Designing a minibinder for a Piscirickettsiaceae gamma-glutamylcyclotransferase family protein

The target is a gamma-glutamylcyclotransferase family protein from Piscirickettsiaceae, or possibly one domain of it. Its site is formed mostly by loops and helices and mixes aromatic and charged side chains. The binder is a helical protein of 66 residues. Nothing here is measured in a laboratory: structures and binding effects alike are computed predictions.

Target sequence: MGRVFVYGSLMRGGEGHYLLARARYLGEARTCEPYFLHTGWRWPLLIDEAPDALKASICGELYGVSQTLLRQLDAFEDEGTLYARRQIRVCTKMGEQAAWCWFARDKRLIAAALRTPRPAWAADRRCQKFRV

Starting binder: MSDERFVRRLFREFKRLAGLPAREAAPLFVAKLRKMFTRGEFETYKEILKEVAPEEAAEEERRRAA

Predicted starting complex, target first:
């Protein structure tokens, strides 16, 4: 069983959360390292290739998933095209853990996000939800 | 990845998140593309979408019929 950290549509209340119906909820988490979470569009995008001034510890949720479910999530996140899955360190009430997380990969998408940055507020998870 | 694949993948993600079929999603996606990209990029991607959106709608129709 692997761990995944989610910050967008897969979170509770997100449009993709139904994909985690068979996952084990492990609680709230924050990324140990800072990243840029772009929330200016309908799609929150997690980006490492950004100026430090835009980066913060990102609030999200941690789940235990089977390898089968991980493959399904890769398909949902379009892994290998728009997004890439990486292992990161997340901080939870139980300490620091490794978890998989999907990052924006396509340079056109990243460049567009950097032209209109909206830094995430680490404490306000509602800024991470997909809304029209 | 080619511009065509990029637009197709991004459009699929948009319509899925919006919960809309391709025909209804396409005009809304044009508005998003205009907001996300430079004028030159937007014009290129909009032209690509003119081909991509009908293809996605046709694919949706095939899935319903299967």
């Amino acid at each position: 069983m692997g761990r995944v950290f989610v910050y967008g549509s897969l979170m509770r209340g997100g449009e993709g959360h139904y994909l985690l119906a068979r996952a084990r909820y492990l609680g709230e988490a924050r990324t140990c390292e800072p990243y840029f979470l772009h929330t200016g569009w309908r799609w929150p995008l997690l980006i490492d290739e950004a100026p430090d001034a835009l980066k913060a510890s990102i609030c999200g949720e941690l789940y235990g998933v089977s390898q089968t479910l991980l493959r399904q999530l890769d398909a949902f996140e379009d892994e290998g095209t728009l997004y890439a899955r990486r292992q990161i360190r997340v901080c939870t009430k139980m300490g620091e853990q490794a978890a998989w997380c999907w990052f924006a990969r396509d340079k056109r998408l990243i460049a567009a996000a950097l032209r209109t940055p909206r830094p995430a507020w680490a404490a306000d998870r509602r800024c991470q939800k997909f809304r029209v | 990845m080619s511009d065509e694949r990029f637009v197709r993948r991004l459009f699929r993600e948009f319509k899925r998140l919006a919960g809309l079929p391709a025909r209804e999603a396409a005009p809304l996606f044009v508005a998003k593309l205009r907001k996300m990209f430079t004028r030159g990029e937007f014009e290129t991607y909009k032209e690509i979408l003119k081909e991509v959106a009908p293809e996605e709608a046709a694919e949706e129709e095939r899935r319903r019929a299967a």

The binder's first helix runs past the target's Asp78, Leu82, Trp43 and Phe76, while its second and third helices approach Trp41 and Arg115. Each candidate is compared with the parent sequence, the best design up to that point. Changes are always made in the binder.

Q: What happens with serine in place of Asp3 and alanine in place of Leu10, both in the first helix?

A: The candidate underperforms badly in silico and cannot be placed reliably. In the parent, Asp3 forms a salt bridge with the target's Arg108, and Leu10 rests against its Trp43. A charge and hydrophobic bulk go together, so either loss could be responsible.

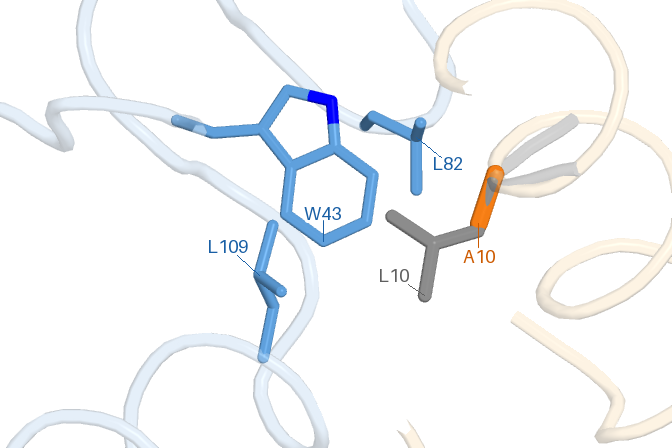
Alanine in place of Leu10, overlaid on the parent's pose near Trp43, Leu82 and Leu109, with the old side chain gray, the new one orange and target residues blue. These views use one predicted model apiece and draw its polar contacts as dashes; the text counts only contacts that most of the models share.

Q: What about proline in place of Phe6 and tyrosine in place of Phe37?

A: The pair is predicted to be very harmful, and no dependable pose emerges. Phe6 lies against the target's Leu82, Asp106 and Arg108, and Phe37, in a loop, meets its Ala112. Proline could distort the first helix, but its effect cannot be separated from tyrosine's.

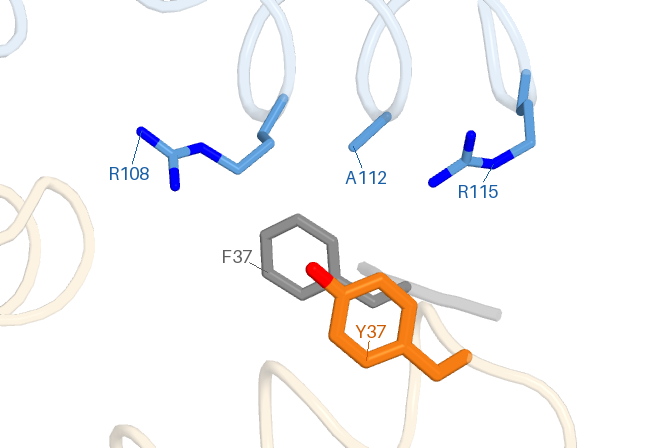
Tyrosine in place of Phe37, overlaid on the parent's pose near target Arg108, Ala112 and Arg115.

Q: And tyrosine in place of Phe37 with asparagine in place of Glu41, in the third helix?

A: This candidate underperforms by a wide margin in silico, with its position uncertain. Neutral asparagine cannot reproduce Glu41's salt bridge to the target's Arg115, while tyrosine adds a hydroxyl to the ring beside its Ala112. Either could matter.

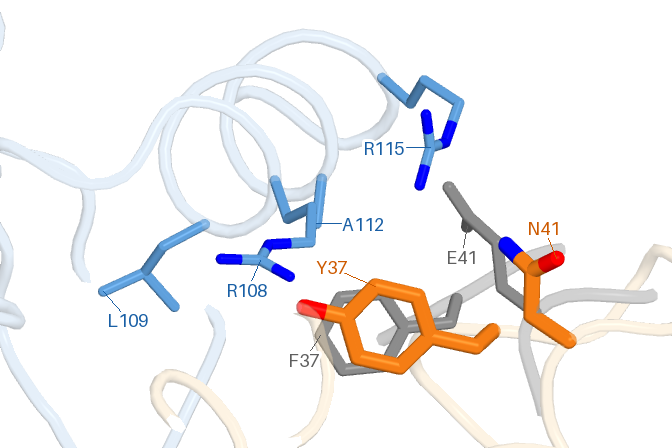
Tyrosine in place of Phe37 and asparagine in place of Glu41, overlaid on the parent's pose near target Arg108, Ala112 and Arg115.

Q: How does isoleucine in place of Phe14, in the first helix, fare?

A: It is predicted to be very harmful, leaving no trustworthy complex. Phe14 sits against the target's Trp43. Isoleucine is also hydrophobic, so the ring's size and flat shape probably matter.

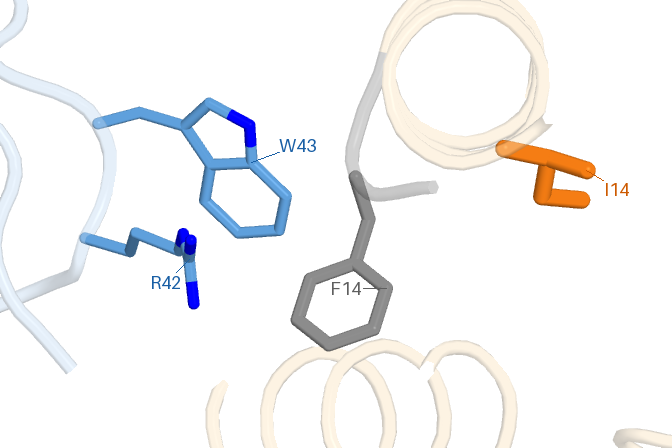
Isoleucine in place of Phe14, overlaid on the parent's pose near target Arg42 and Trp43.

Q: What does isoleucine in place of Leu10 do?

A: It underperforms in silico. The side chain trades the target's Trp43 for Leu82, and new contacts by the binder's Ala18, Met36 and Phe37 do not compensate. As with alanine earlier, the result suggests that leucine's fit against the tryptophan is valuable.

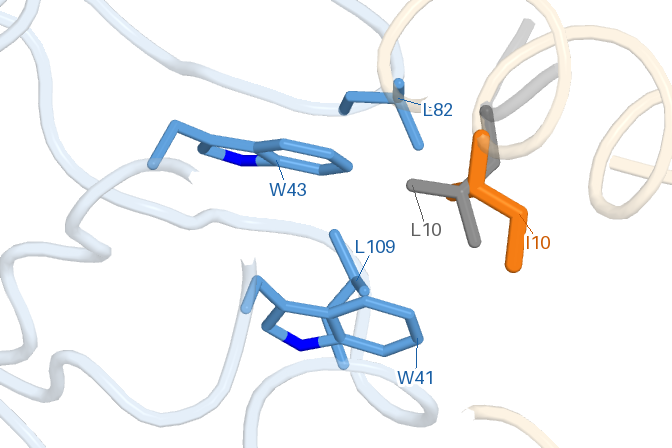
Isoleucine in place of Leu10, with target Trp41, Trp43, Leu82 and Leu109.

Q: What comes of glutamine in place of Arg9, in the first helix?

A: It is predicted to be harmless, performing about as well as the parent, which stays. Arginine's salt bridge to the target's Asp78 disappears, but glutamine hydrogen-bonds to Thr81 and still leans on Leu82. One polar interaction seems to stand in for another.

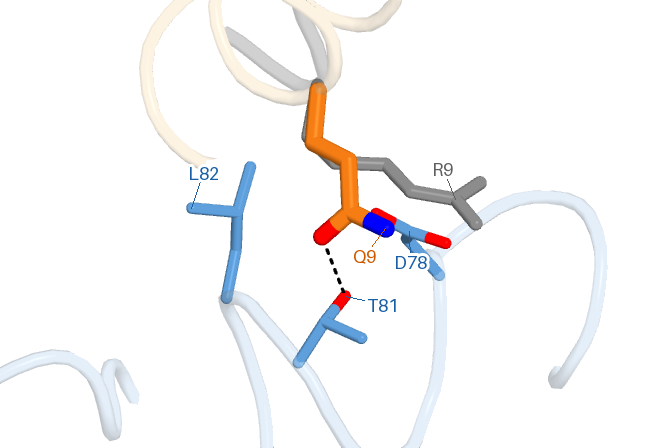
Glutamine in place of Arg9, with target Asp78, Thr81 and Leu82.

Q: What is the effect of alanine in place of Glu41?

A: In silico it underperforms severely, and the binder finds no convincing pose. Alanine, like asparagine, removes the charge that pairs with the target's Arg115. Since this change is made alone, it points to that salt bridge as an anchor.

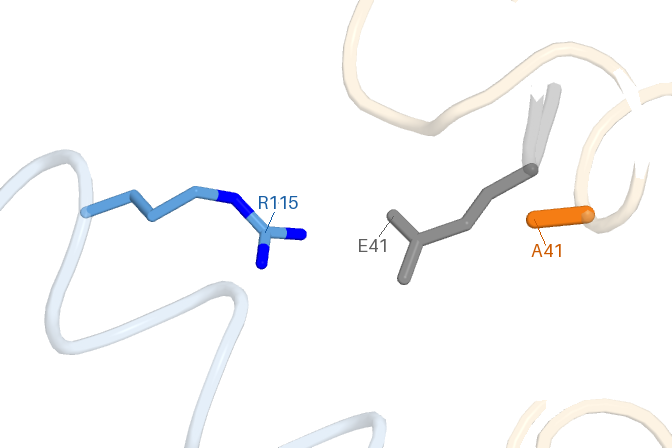
Alanine in place of Glu41, overlaid on the parent's pose near target Arg115.

Q: How about serine in place of Phe29, in the second helix?

A: The change is predicted to be very harmful, with no reliable placement. Phe29 only grazes the target's Trp43, so its contacts hardly explain this. The ring may instead support the binder's own fold.

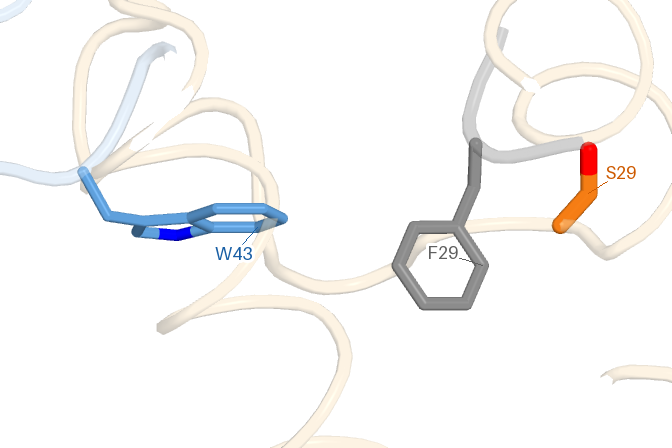
Serine in place of Phe29, overlaid on the parent's pose near target Trp43.

Q: What follows from glutamine in place of Lys32, also in the second helix?

A: The candidate outperforms the parent in silico and becomes the new parent sequence. Lysine has no consistent partner, and glutamine just brushes the target's Trp41 and Arg42. Such light contact explains little, though removing a positive charge near Arg42 may help.

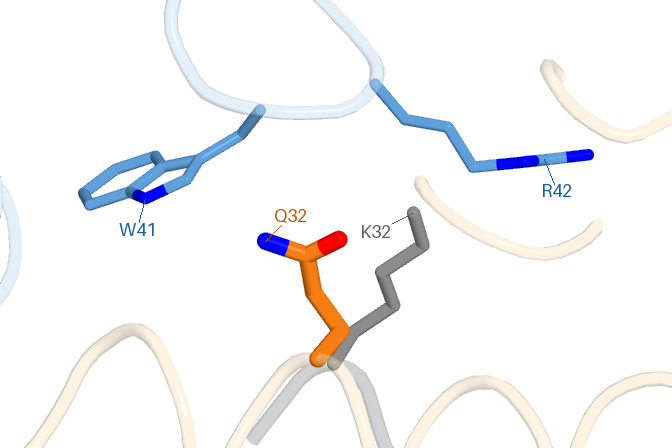
Glutamine in place of Lys32, with target Trp41 and Arg42.

Q: What happens with proline in place of Asp3?

A: It underperforms heavily in silico. The salt bridge with the target's Arg108 dwindles to a faint touch. Neither proline nor the earlier serine carries a charge, which suggests that this position needs its acid.

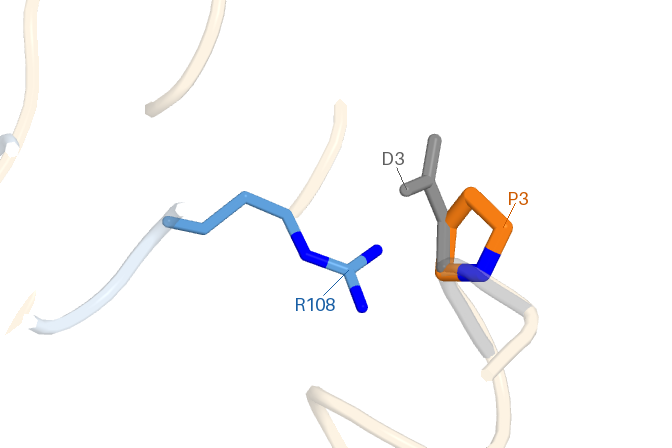
Proline in place of Asp3, with target Arg108.

Q: What about lysine in place of Arg9 and methionine in place of Tyr45, in the third helix?

A: Together they are predicted to be very harmful. Lysine keeps arginine's contacts, including the salt bridge to the target's Asp78, and methionine loses only tyrosine's glancing contact with Arg108. The interface does not account for the drop; Tyr45 might support the fold, but it is not tested alone.

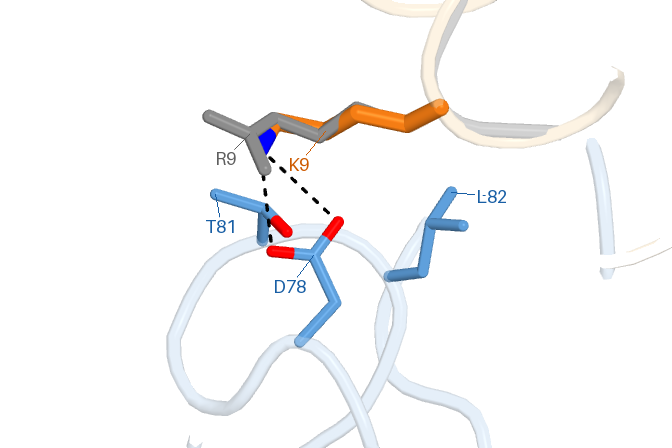
Lysine in place of Arg9, with target Asp78, Thr81 and Leu82.

Q: How do arginine in place of Glu13 and tyrosine in place of Leu17 fare in the first helix?

A: The pair outperforms the parent in silico, and both changes are carried forward. Glu13 hydrogen-bonds to the target's Tyr83 but sits near the like-charged Glu77. Arginine gives up that bond and forms salt bridges with Glu77 and Asp78, while staying against Trp43 and Tyr83. Tyrosine keeps leucine's contact with Trp43, reaches the target's Arg42 and Pro44, and hydrogen-bonds to its Ser9. Better charge matching and fuller packing are both plausible, and neither can take sole credit.

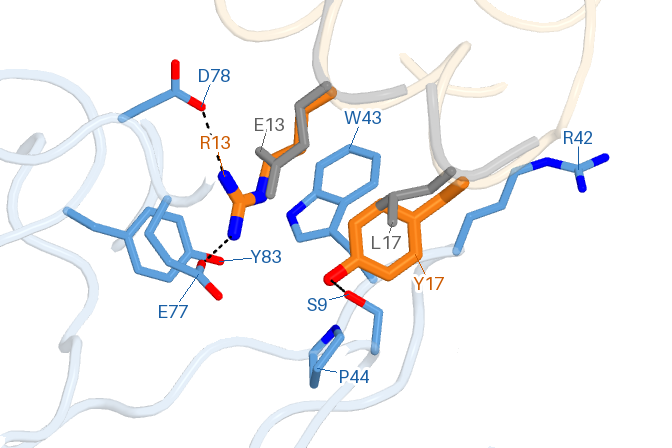
Arginine in place of Glu13 and tyrosine in place of Leu17, with target Ser9, Arg42, Trp43, Pro44, Glu77, Asp78 and Tyr83.

Q: What does glutamate in place of Lys35, in the second helix, do?

A: This change is predicted to be helpful and joins the parent sequence. Lysine merely skims the target's Gly40 and Thr116, whereas glutamate forms a salt bridge with Arg118. The binder's Phe37 also gains contact with Arg108. A negative charge appears to suit this arginine-rich side of the site.

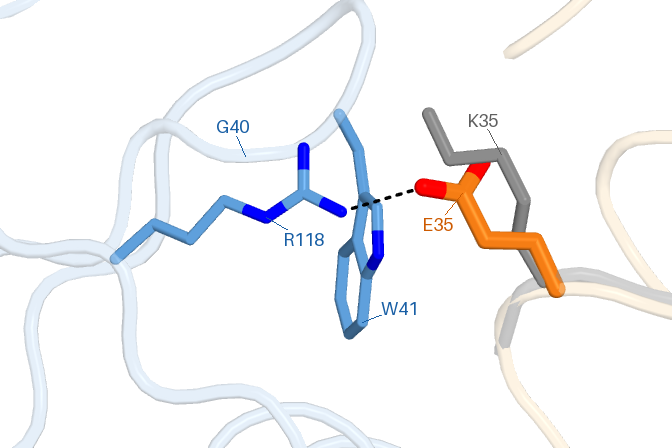
Glutamate in place of Lys35, with target Gly40, Trp41 and Arg118.

Q: And tryptophan in place of Ser2, in the opening loop?

A: It underperforms markedly in silico. Like serine, tryptophan hardly meets the target's Arg108. Meanwhile the binder's Met1 loses its contact with Thr81 and its backbone hydrogen bond to Arg108, and Arg9 loses its salt bridge with Asp78. The bulky ring may dislodge this end of the chain.

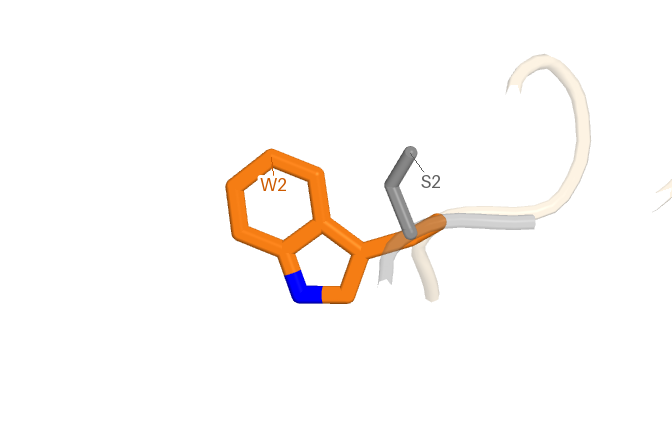
Tryptophan in place of Ser2, with no target residue close enough to be drawn.

Q: What comes of glutamine in place of Ala18, in the first helix?

A: It is predicted to be harmful. Alanine nestles against the target's Arg42, but glutamine makes only slight contact, and the binder's Tyr17 loses Arg42 as well. A small side chain probably allows a closer approach.

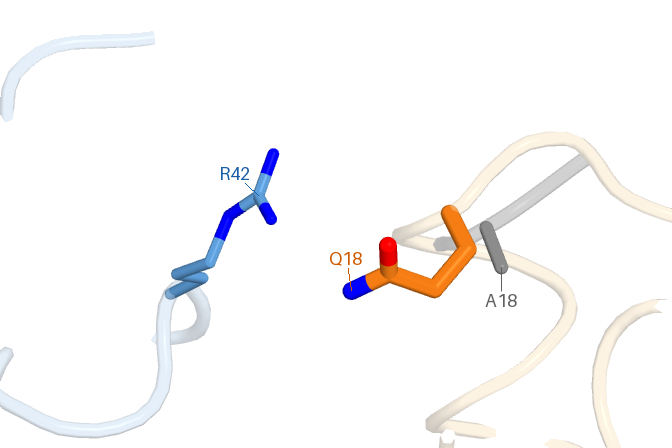
Glutamine in place of Ala18, with target Arg42.

Q: What is the effect of alanine in place of Arg16, in the same helix?

A: The candidate underperforms by a large margin in silico. Arginine lies along the target's Phe76 and hydrogen-bonds to its backbone, while alanine only grazes Glu15. The binder's Arg13 also loses its bridge to Asp78, and Tyr17 and Met36 lose interactions, suggesting that Arg16 steadies the wider interface.

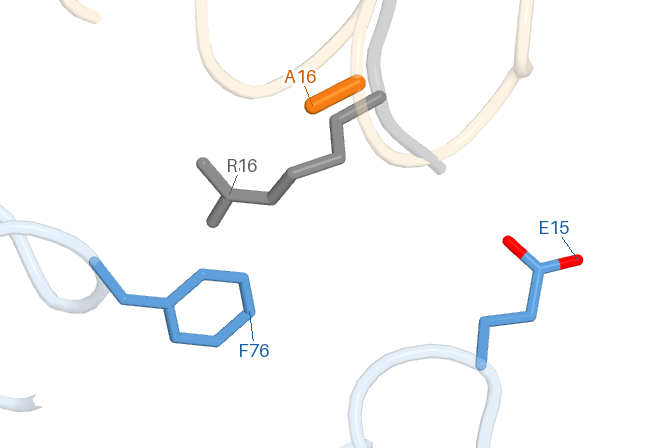
Alanine in place of Arg16, with target Glu15 and Phe76.

Q: What about tryptophan in place of Arg16 and leucine in place of Phe37?

A: The combination is predicted to be harmful. Tryptophan covers the target's Glu15, Gly16 and Phe76 but lacks arginine's backbone hydrogen bond. The binder's Arg13 picks up a bond to that backbone while losing Asp78. Leucine sits loosely near Ala112 and Arg115, where phenylalanine pressed against Arg108 and Ala112. Either change could carry the cost.

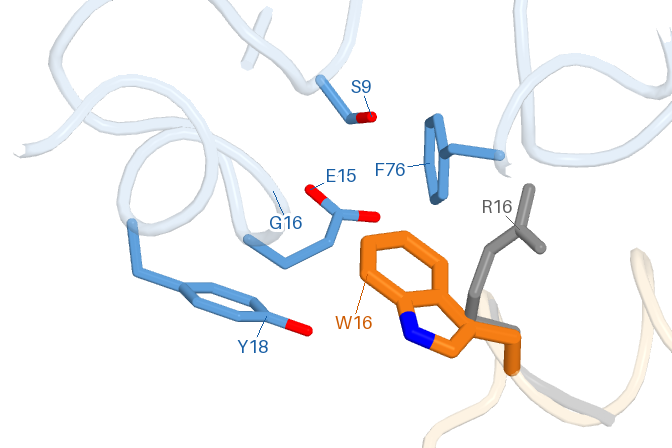
Tryptophan in place of Arg16, with target Glu15, Gly16 and Phe76.

Q: How does isoleucine in place of Glu35 fare?

A: It underperforms in silico. The salt bridge to the target's Arg118 gives way to weak contact with Trp41 and Thr116. The binder's Gln32, which rests on Trp41 in this parent, loses that contact, and Phe37 loses Arg108. With both lysine and isoleucine behind glutamate, the negative charge itself seems to count.

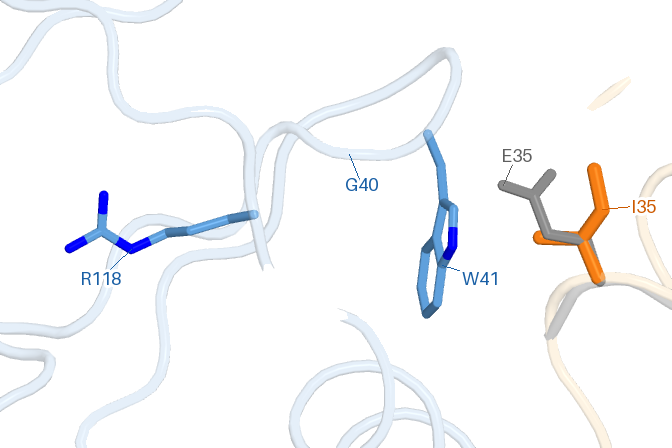
Isoleucine in place of Glu35, with target Gly40, Trp41 and Arg118.

Q: What happens with tyrosine in place of Phe6?

A: The change is predicted to be harmful. Tyrosine keeps the ring's contacts and adds a hydrogen bond to the target's Asp106. The binder's Leu10 and Arg13 gain interactions, but Met1 loses Thr81, Arg9 loses Leu82, and Arg13 loses its bond to Glu77's backbone. Accommodating the hydroxyl may shift the helix unfavorably.

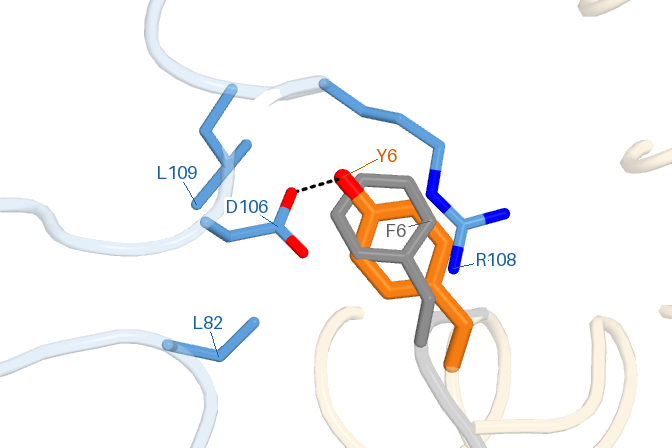
Tyrosine in place of Phe6, with target Leu82, Asp106, Arg108 and Leu109.

The best design overall carries arginine in place of Glu13, tyrosine in place of Leu17, glutamine in place of Lys32 and glutamate in place of Lys35. It far outperforms the starting binder in silico, and its interface is predicted with confidence.

Final binder: MSDERFVRRLFRRFKRYAGLPAREAAPLFVAQLREMFTRGEFETYKEILKEVAPEEAAEEERRRAA

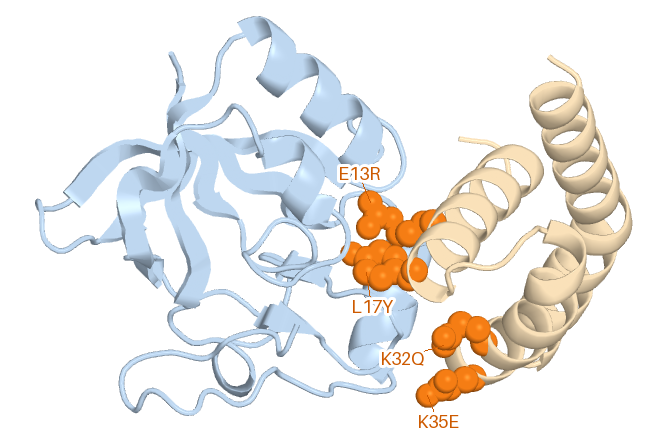
The final complex, with the target pale blue, the binder pale orange and side chains that differ from the start as orange spheres.

The predictions favor a well-fitted hydrophobic cluster around the target's Trp43, made of the binder's Leu10, Phe14, Tyr17 and Met36. Around it, they favor complementary charges: acids at binder positions 3, 35 and 41 for the target's Arg108, Arg118 and Arg115, and arginine at 13, tested only alongside Tyr17, for its Glu77 and Asp78. Binder position 16 does best with arginine reaching the target's Phe76, position 6 with phenylalanine, and position 32 with neutral glutamine. Position 9 tolerates arginine or glutamine.

The predictions argue against bulk at binder positions 2 and 18, isoleucine at 10 or 14, and neutralizing the acids that face the target's arginines. They also favor keeping Phe29 despite its slight contact, and, less certainly, Phe37 and Tyr45, which change only in pairs. An added hydrogen bond or a larger side chain is not expected to help if neighboring residues lose their fit.